A tyrosine at the start of a helix, two residues past a loop proline, is the landmark of this site on the MgtE-like protein from Thiocapsa. Around it, the target mixes hydrophobic side chains with several arginines.

Target sequence: MELMNNTLNPSQQFTAPVASESRSDESAEQVAVTVRRACGRGEYDAARLRFLRLREPSQVQLLGDIPRSEAVRLAGGLPSYTVARLCERVPKTLRRAIVQALPEGKRHGVSVILDYRRRI

The starting design is a 65-residue minibinder with three helices: QPMSEEEAEEILKANKYLLKKAKKNPKVLKVLFEELKDYAAENPIFMELYKEAEKAYIEAVKAQQ

Backbone model:
């Protein structure tokens, strides 16, 4: 169930590594473009890693901007607390689709977190 | 692809917050420590928080008996 280690990368060609640079200098818009592109290519593990760098309002906006099926697949592999927070802020029909697509154990865990957050 | 340091820190931050807020809720704590166990199996940066969450779960269960 490791979300980040399931990226398939079957070939590693011999390449000289580029000298390391400043990392994390992408803007939120650039990250969002990368996420949308990865979703369109079916690369959801890579998409989730970049998606997690977005602040929550940008995460909510992105889920609303992409096709419903892609949003559901993207959300299904996110950490349970992240899924719960997003479900509180996305439209009701998208929330239902995300929750119903989760594996049963994760759906239960997300529901537990949502119930907790509603009582506080 | 391995999780970047920045991505790991975001997950750590959110789970630390949840742990603090849900100290007396064993249902939430169980969800939290079980997921952290999976993360810690792949990245040791999560090991300390996993152990803290497990301890909190055990204590919360005892408190409700």
């Amino acid at each position: 169930m490791e979300l980040m280690n399931n990226t398939l990368n079957p070939s590693q060609q011999f390449t000289a590594p580029v000298a390391s640079e400043s990392r994390s200098d992408e803007s939120a818009e650039q990250v969002a473009v990368t996420v949308r592109r990865a979703c369109g290519r079916g690369e959801y593990d890579a998409a989730r890693l970049r998606f997690l760098r977005l602040r929550e309002p940008s995460q909510v906006q992105l889920l609303g901007d992409i096709p419903r099926s892609e949003a559901v697949r993207l959300a299904g592999g996110l950490p349970s607390y992240t899924v719960a927070r997003l479900c509180e802020r996305v439209p009701k029909t998208l929330r239902r689709a995300i929750v119903q697509a989760l594996p049963e154990g994760k759906r239960h865990g997300v529901s537990v977190i949502l119930d907790y957050r509603r009582r506080i | 692809q391995p999780m970047s340091e920045e991505e790991a820190e975001e997950i750590l931050k959110a789970n630390k917050y949840l742990l603090k807020k849900a100290k007396k809720n064993p249902k939430v704590l169980k969800v939290l420590f079980e997921e952290l166990k999976d993360y810690a199996a792949e990245n040791p940066i999560f090991m300390e928080l996993y152990k803290e969450a497990e301890k909190a779960y055990i204590e919360a269960v005892k408190a409700q008996q």

All structures and binding effects here are computed, and it would take experiments to confirm them.

Binder helix 1 runs past target Leu49, Arg53, Pro79 and that tyrosine, Tyr81, and reaches Tyr116. Helix 2 covers target Pro79, Ser80 and the helix face from Gly109 to Tyr116. Every mutation is in the binder, and each mutant is compared with the parent sequence, meaning the best design so far.

## Mutant 1

Glu7→Ala with Lys21→Ala: probable impairment of binding. Both sit in helix 1. Ala7 still rests on target Leu49, but Ala21 loses the backbone hydrogen bond to target Tyr116. The binder shifts, and its Ile11 leaves target Pro79. The loosened hold on Tyr116 may contribute, though neither mutation is tested alone.

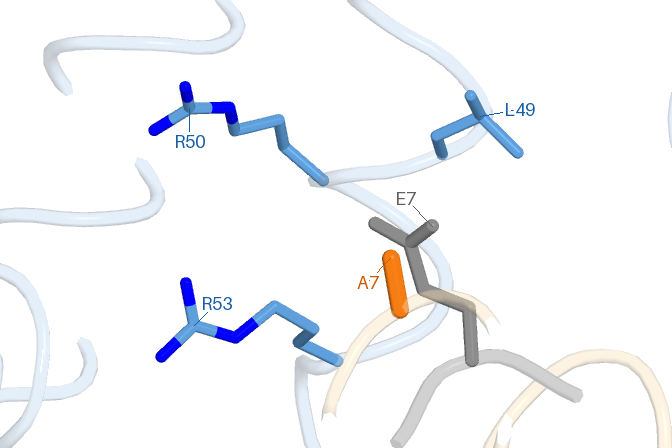
Glu7→Ala near target Leu49, Arg50 and Arg53, with the old side chain gray, the new one orange and target residues blue. Here and below, any dashes link polar atoms that lie close in one sampled model; the text counts only contacts that most of the models share.

## Mutant 2

Ala14→Gln with Glu35→Asn: a much worse predicted binder. In the parent sequence, Ala14 lies against target Tyr81, while Glu35 in helix 2 touches target Pro79 and hydrogen-bonds to Ser80, including its backbone. The mutant has no reliable placement. The shorter, neutral Asn may fail to keep those bonds, but Gln14 could also be responsible.

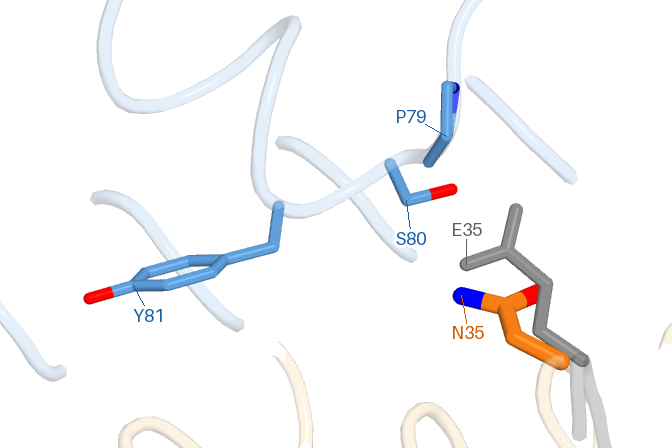
Glu35→Asn laid onto the parent's pose, beside target Pro79, Ser80 and Tyr81.

## Mutant 3

When introduced into this binder, Gln1→Met and Asp38→Thr have essentially no predicted effect on binding. The terminal Gln1 only grazes target Leu49, and Met1 finds no lasting partner. Position 38 in helix 2 has none with either side chain, so there seems little to lose.

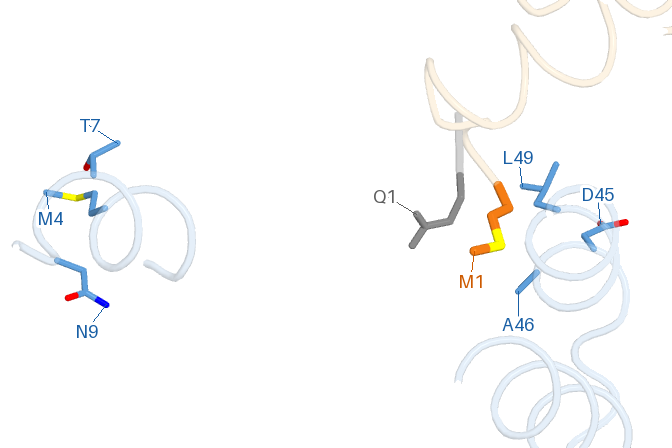
Gln1→Met with nearby target residues, including Asp45, Ala46 and Leu49.

## Mutant 4

According to the structural model, Glu35→Trp with Asp38→Glu decreases binding. Trp35 spreads over target Ser80, Tyr81, Ala84, Gly109, Val110 and Ile113 in a different pose, while Glu38 stays unengaged. The hydrogen bonds to Ser80 are gone, and the added hydrophobic contact apparently does not compensate.

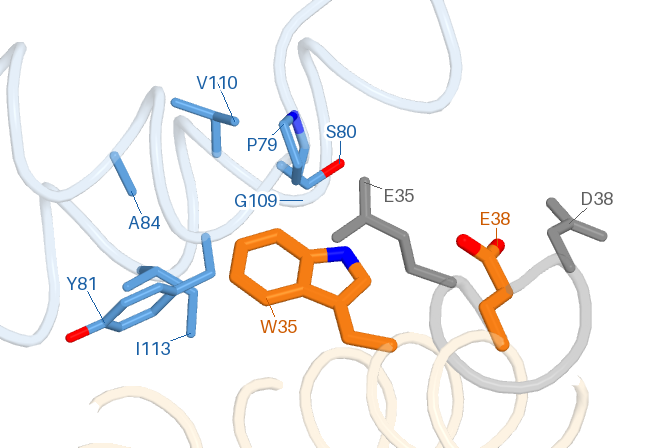
Glu35→Trp and Asp38→Glu with target residues including Ser80, Tyr81 and Ile113.

## Mutant 5

The predicted effect of Glu35→Ser with Glu42→Gln, judged against the parent sequence, is neutral. Ser35 only brushes target Pro79 and Ser80, position 42 has no stable contact before or after, and the binder sits differently. The Glu35 hydrogen bonds can therefore be given up, perhaps because a small side chain permits another arrangement. The parent sequence stays.

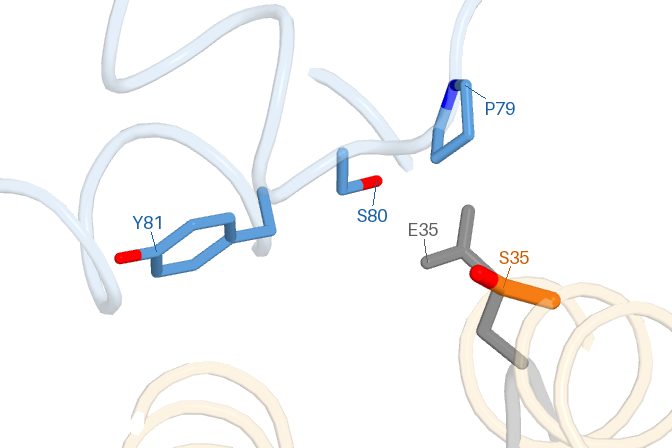
Glu35→Ser beside target Pro79, Ser80 and Tyr81.

## Mutant 6

Glu10→Ala with Lys21→Thr is computed to be affinity-neutral. The pose shifts, and Ala10 settles against target Leu52, which Glu10 hardly reaches. Thr21 keeps the backbone hydrogen bond to target Tyr116 that Ala21 loses, so that bond does not require lysine.

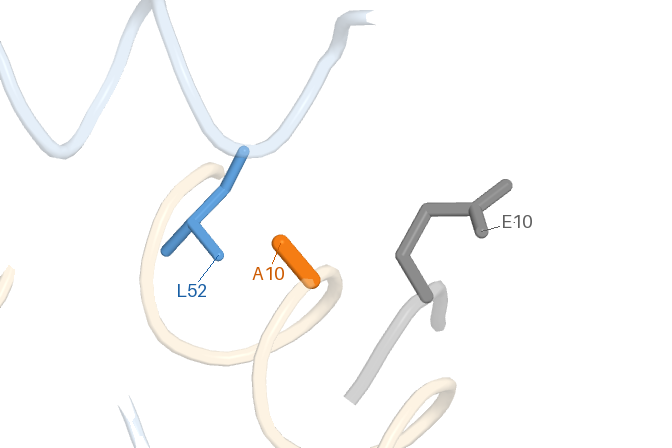
Glu10→Ala beside target Leu52.

## Mutant 7

Pro2→Lys with Ile11→Arg: probable severe impairment. Pro2 only skims target Leu49, whereas Ile11 in helix 1 sits on target Pro79. No dependable pose emerges for the mutant. A long cation plausibly suits the nonpolar proline ring poorly, though Lys2 may share the blame.

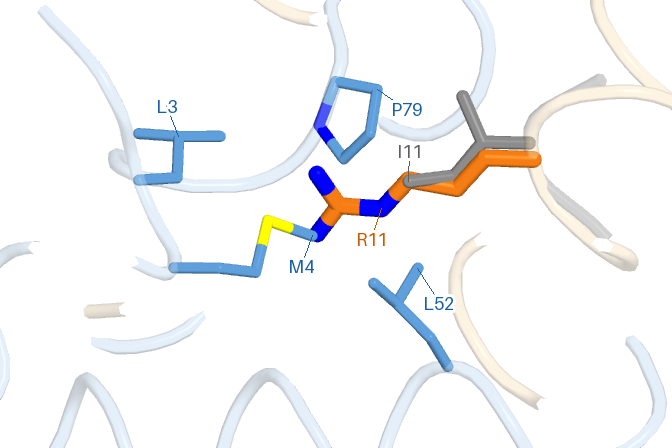
Ile11→Arg laid onto the parent's pose, with target residues including Leu52 and Pro79.

## Mutant 8

Asp38→Glu with Val61→Ile: no real change in predicted binding. These are conservative swaps in helices 2 and 3, and neither position holds a contact with the target before or after.

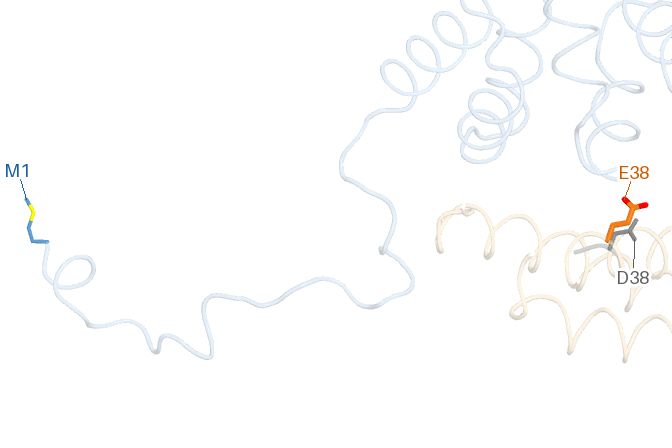
Asp38→Glu with target Met1.

## Mutant 9

Introduced together, Gln1→Tyr and Ile11→Phe are expected to impair binding. Again a marginal N-terminal residue changes along with the isoleucine on target Pro79, and again the binder cannot be placed with confidence. Phe is hydrophobic, so if position 11 is the cause, size or shape probably matters too.

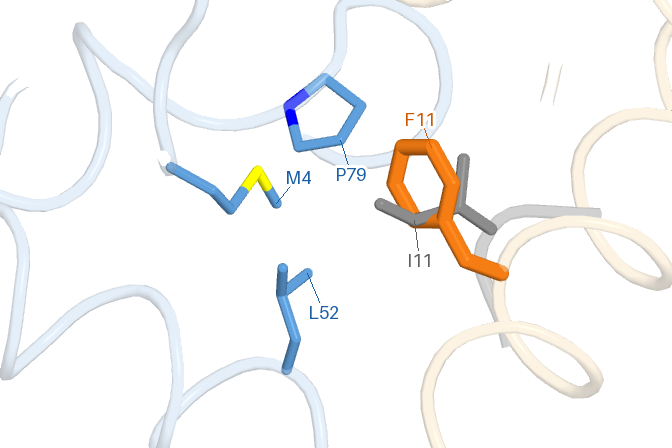
Ile11→Phe laid onto the parent's pose, near target Met4, Leu52 and Pro79.

## Mutant 10

In the model, Ala14→Glu with Glu42→Arg increases binding. Where Ala14 simply touches target Tyr81, Glu14 reaches out from helix 1 to hydrogen-bond with target Thr82 and form a salt bridge with Arg85. A carboxylate suits this pairing of hydroxyl and cation. Arg42 finds no steady partner, making Glu14 the likelier contributor, although it is not isolated. Both mutations enter the parent sequence.

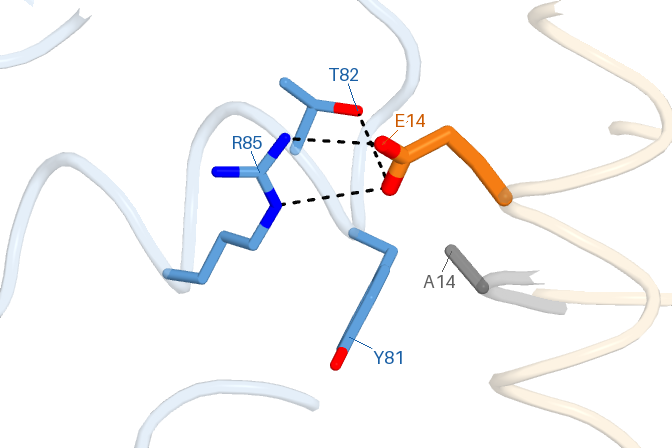
Ala14→Glu beside target Tyr81, Thr82 and Arg85.

## Mutant 11

The computed effect of Ser4→Thr with Glu35→His, against the new parent sequence, is a large reduction in binding. Ser4 is peripheral, just brushing target Leu49, while Glu35 supplies the hydrogen bonds to target Ser80. An imidazole ring may fit poorly there, but there is no trustworthy pose to check.

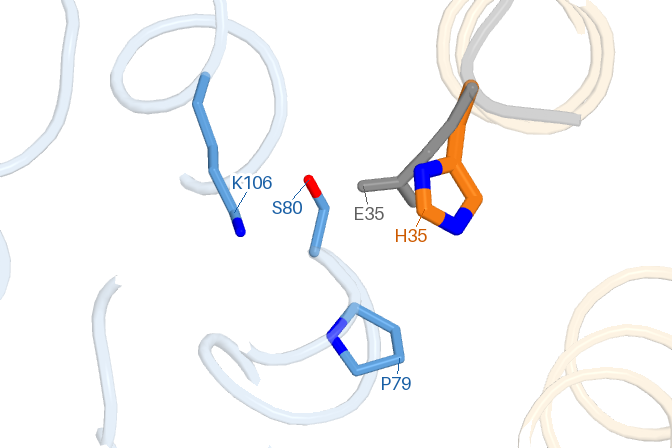
Glu35→His laid onto the parent's pose, near target Pro79, Ser80 and Lys106.

## Mutant 12

Lys27→Val is predicted to be affinity-reducing. Val27 in helix 2 makes firmer contact with target Val112 than the lysine does. However, the binder shifts, and although the early part of helix 1 gains contacts, its Lys21 and Ala22 lose their hold on target Tyr116. As in mutant 1, loss of that backbone hydrogen bond accompanies a poorer result.

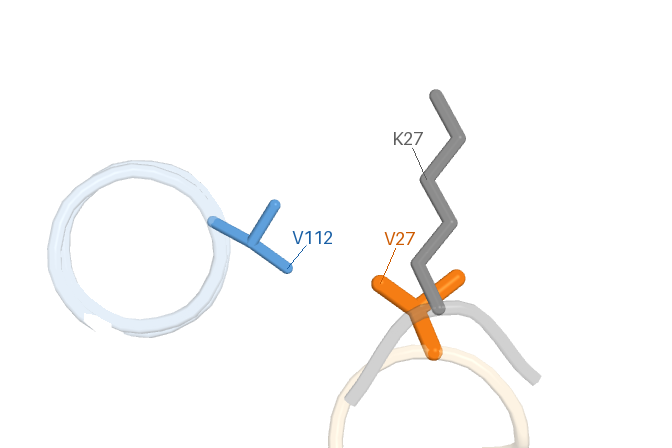
Lys27→Val beside target Val112.

## Mutant 13

Glu35→Ile on this target: probable major impairment. The binder no longer has a convincing pose, and this time position 35 alone is responsible. Isoleucine's branched, nonpolar side chain cannot hydrogen-bond to target Ser80, and it may be too bulky for the alternative arrangement seen with serine.

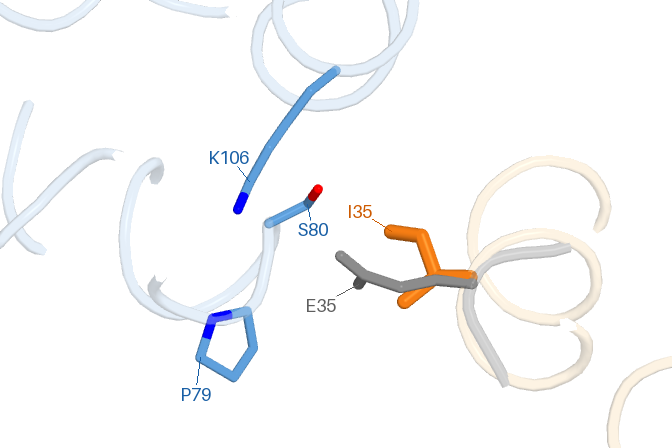
Glu35→Ile laid onto the parent's pose, near target Pro79, Ser80 and Lys106.

## Mutant 14

Leu18→Phe with Asn25→His: a much better predicted binder. Leu18 in helix 1 contacts target Tyr81, and the larger Phe ring reaches Ile113 as well. In the following loop, His25 lies against target Tyr116, which Asn25 scarcely meets. Binder Glu10 gains a salt bridge to target Arg53, while binder Ala22 leaves Tyr116. Both rings plausibly improve packing around the tyrosines, and their shares cannot be separated. Both are carried forward.

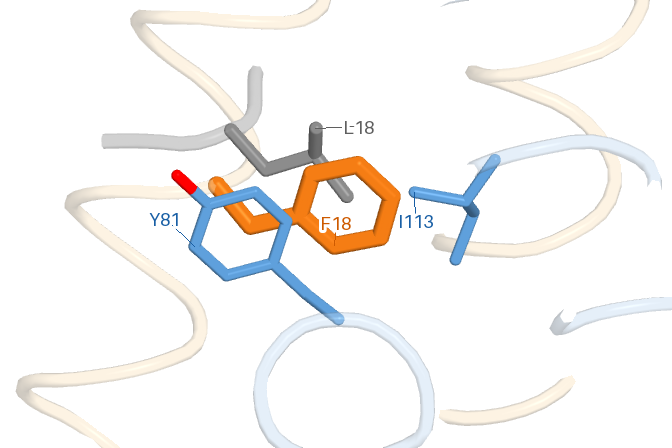
Leu18→Phe beside target Tyr81 and Ile113.

## Mutant 15

When introduced into this binder, Ile11→Val has no appreciable effect on modelled binding. Valine keeps the contact with target Pro79 despite being one carbon smaller, suggesting that a compact aliphatic group is enough. The parent sequence keeps Ile11.

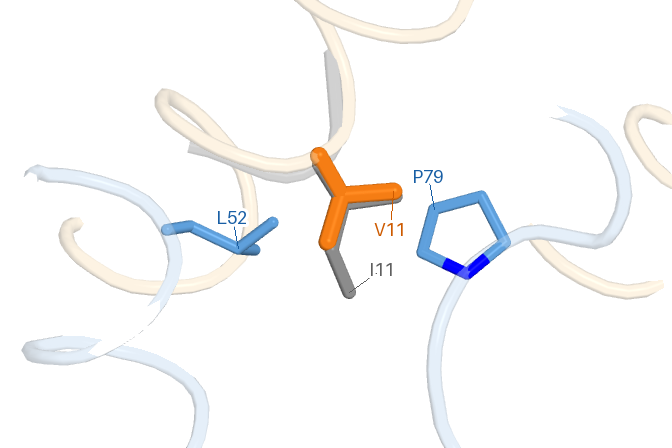
Ile11→Val beside target Leu52 and Pro79.

## Mutant 16

According to the model, Glu14→Leu with Phe18→Glu sharply decreases binding. Leu14 cannot make the polar bonds to target Thr82 and Arg85. Glu18 stays on target Tyr81 and pairs with Arg117, but the pose shifts and binder Glu10 loses target Leu52 and Arg53. The new salt bridge seems a poor trade for the polar network along helix 1.

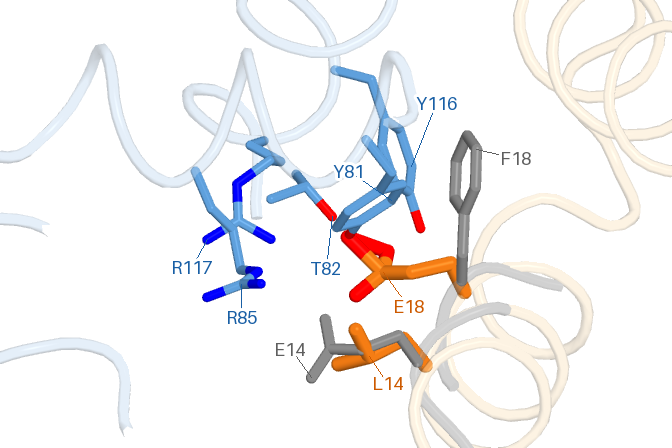
Glu14→Leu and Phe18→Glu, with the old binder laid onto the new pose, near target Tyr81, Thr82, Arg85, Tyr116 and Arg117.

## Mutant 17

The expected effect of Glu7→Leu on binding, judged against the parent sequence, is an improvement. Glu7, early in helix 1, sits close to the like charge of target Asp45. Leucine nestles against target Asp45, Arg48 and Leu49, probably both relieving repulsion and adding nonpolar packing. Leu7 joins the parent sequence.

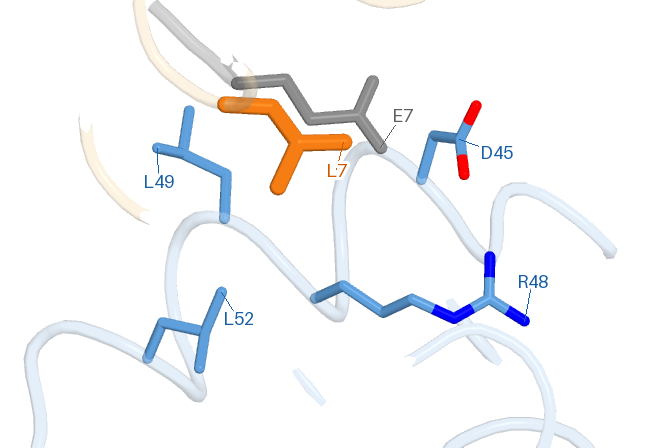
Glu7→Leu among target Asp45, Arg48, Leu49 and Leu52.

## Mutant 18

Gln1→His with Phe18→Ile is modelled as affinity-neutral. His1 gives up a faint contact with target Asp45, and Ile18 keeps target Tyr81 but not Ile113. Other contacts rearrange, with binder Val28 gaining target Tyr81 and binder Ile11 losing target Pro79. An aromatic ring at 18 thus appears dispensable. Neither mutation is kept.

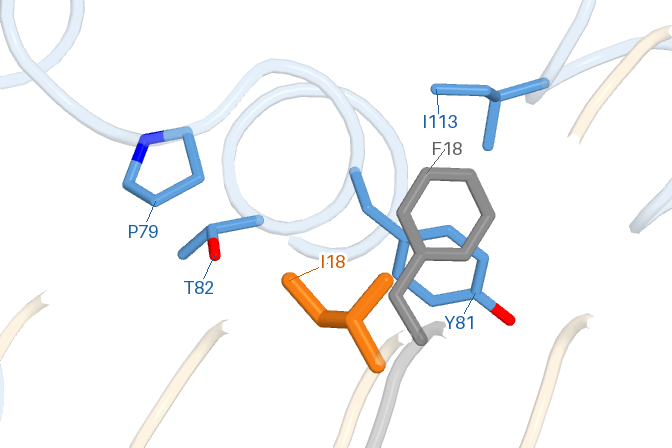
Phe18→Ile near target Pro79, Tyr81, Thr82 and Ile113.

## Mutant 19

Phe18→Asn with Leu32→Ala: probable improvement. Asn18 lets go of target Ile113 but stays against Tyr81, and its amide suits the neighbouring Thr82, with which it forms a hydrogen bond. Binder Glu10, Ile11 and Glu14 gain contacts with target Leu49, Leu52 and Pro79 respectively, while binder Tyr17 leaves Tyr81. Position 32 in helix 2 has no persistent target contact either way, but could act through the binder's own packing, so the credit stays with the pair. Both are kept.

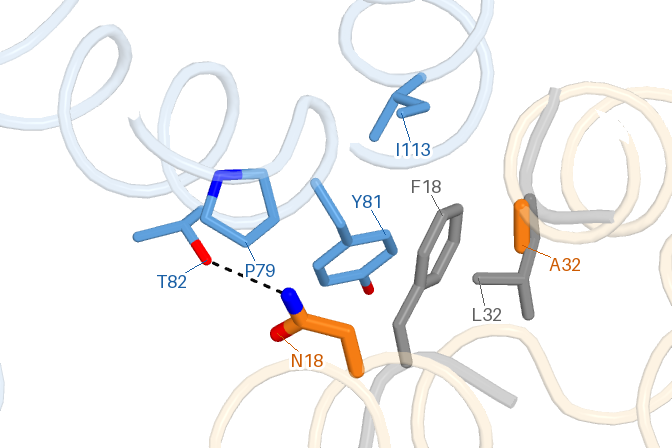
Phe18→Asn and Leu32→Ala with target Pro79, Tyr81, Thr82 and Ile113.

## What this target wants

The best design overall is mutant 19: QPMSEELAEEILKENKYNLKKAKKHPKVLKVAFEELKDYAARNPIFMELYKEAEKAYIEAVKAQQ

It carries Glu7→Leu, Ala14→Glu, Leu18→Asn, Asn25→His, Leu32→Ala and Glu42→Arg. It is predicted to bind far better than the starting design, with a confidently modelled interface.

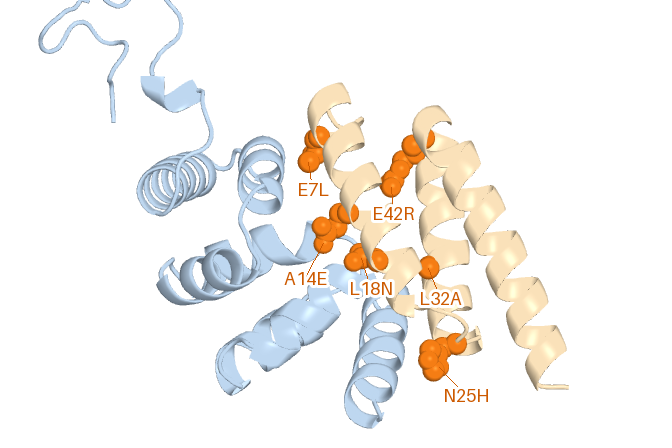
The final complex, with the target pale blue, the binder pale orange and side chains that differ from the start as orange spheres.

Along helix 1, the predictions favor a mix of aliphatic and polar side chains. Leu7 suits the target patch at Asp45, Arg48 and Leu49, and Ile or Val at 11 suits target Pro79. Glu14 pairs with target Thr82 and Arg85, and Glu10 with target Arg53, although Ala10 is tolerated before that bridge forms. Position 18 covers target Tyr81 with various uncharged side chains, and Asn also bonds to Thr82.

Further along, the favored designs keep the backbone hydrogen bond from position 21 to target Tyr116 and place His25 against that ring. Binder Val28 and Val31 cover the hydrophobic face around target Ile113, and binder Glu35 bonds to target Ser80. Of the replacements tried at 35, only Ser appears in a mutant that holds level.

The predictions argue against Glu at 7, Val at 27 and Ile at 35. Less certainly, because the mutations come in pairs, they disfavor Arg or Phe at 11, Leu14 together with Glu18, Ala7 together with Ala21, and Asn, His or Trp at 35. The swaps tried at 1, 38 and 61, which lack steady target contacts, offer no predicted gain.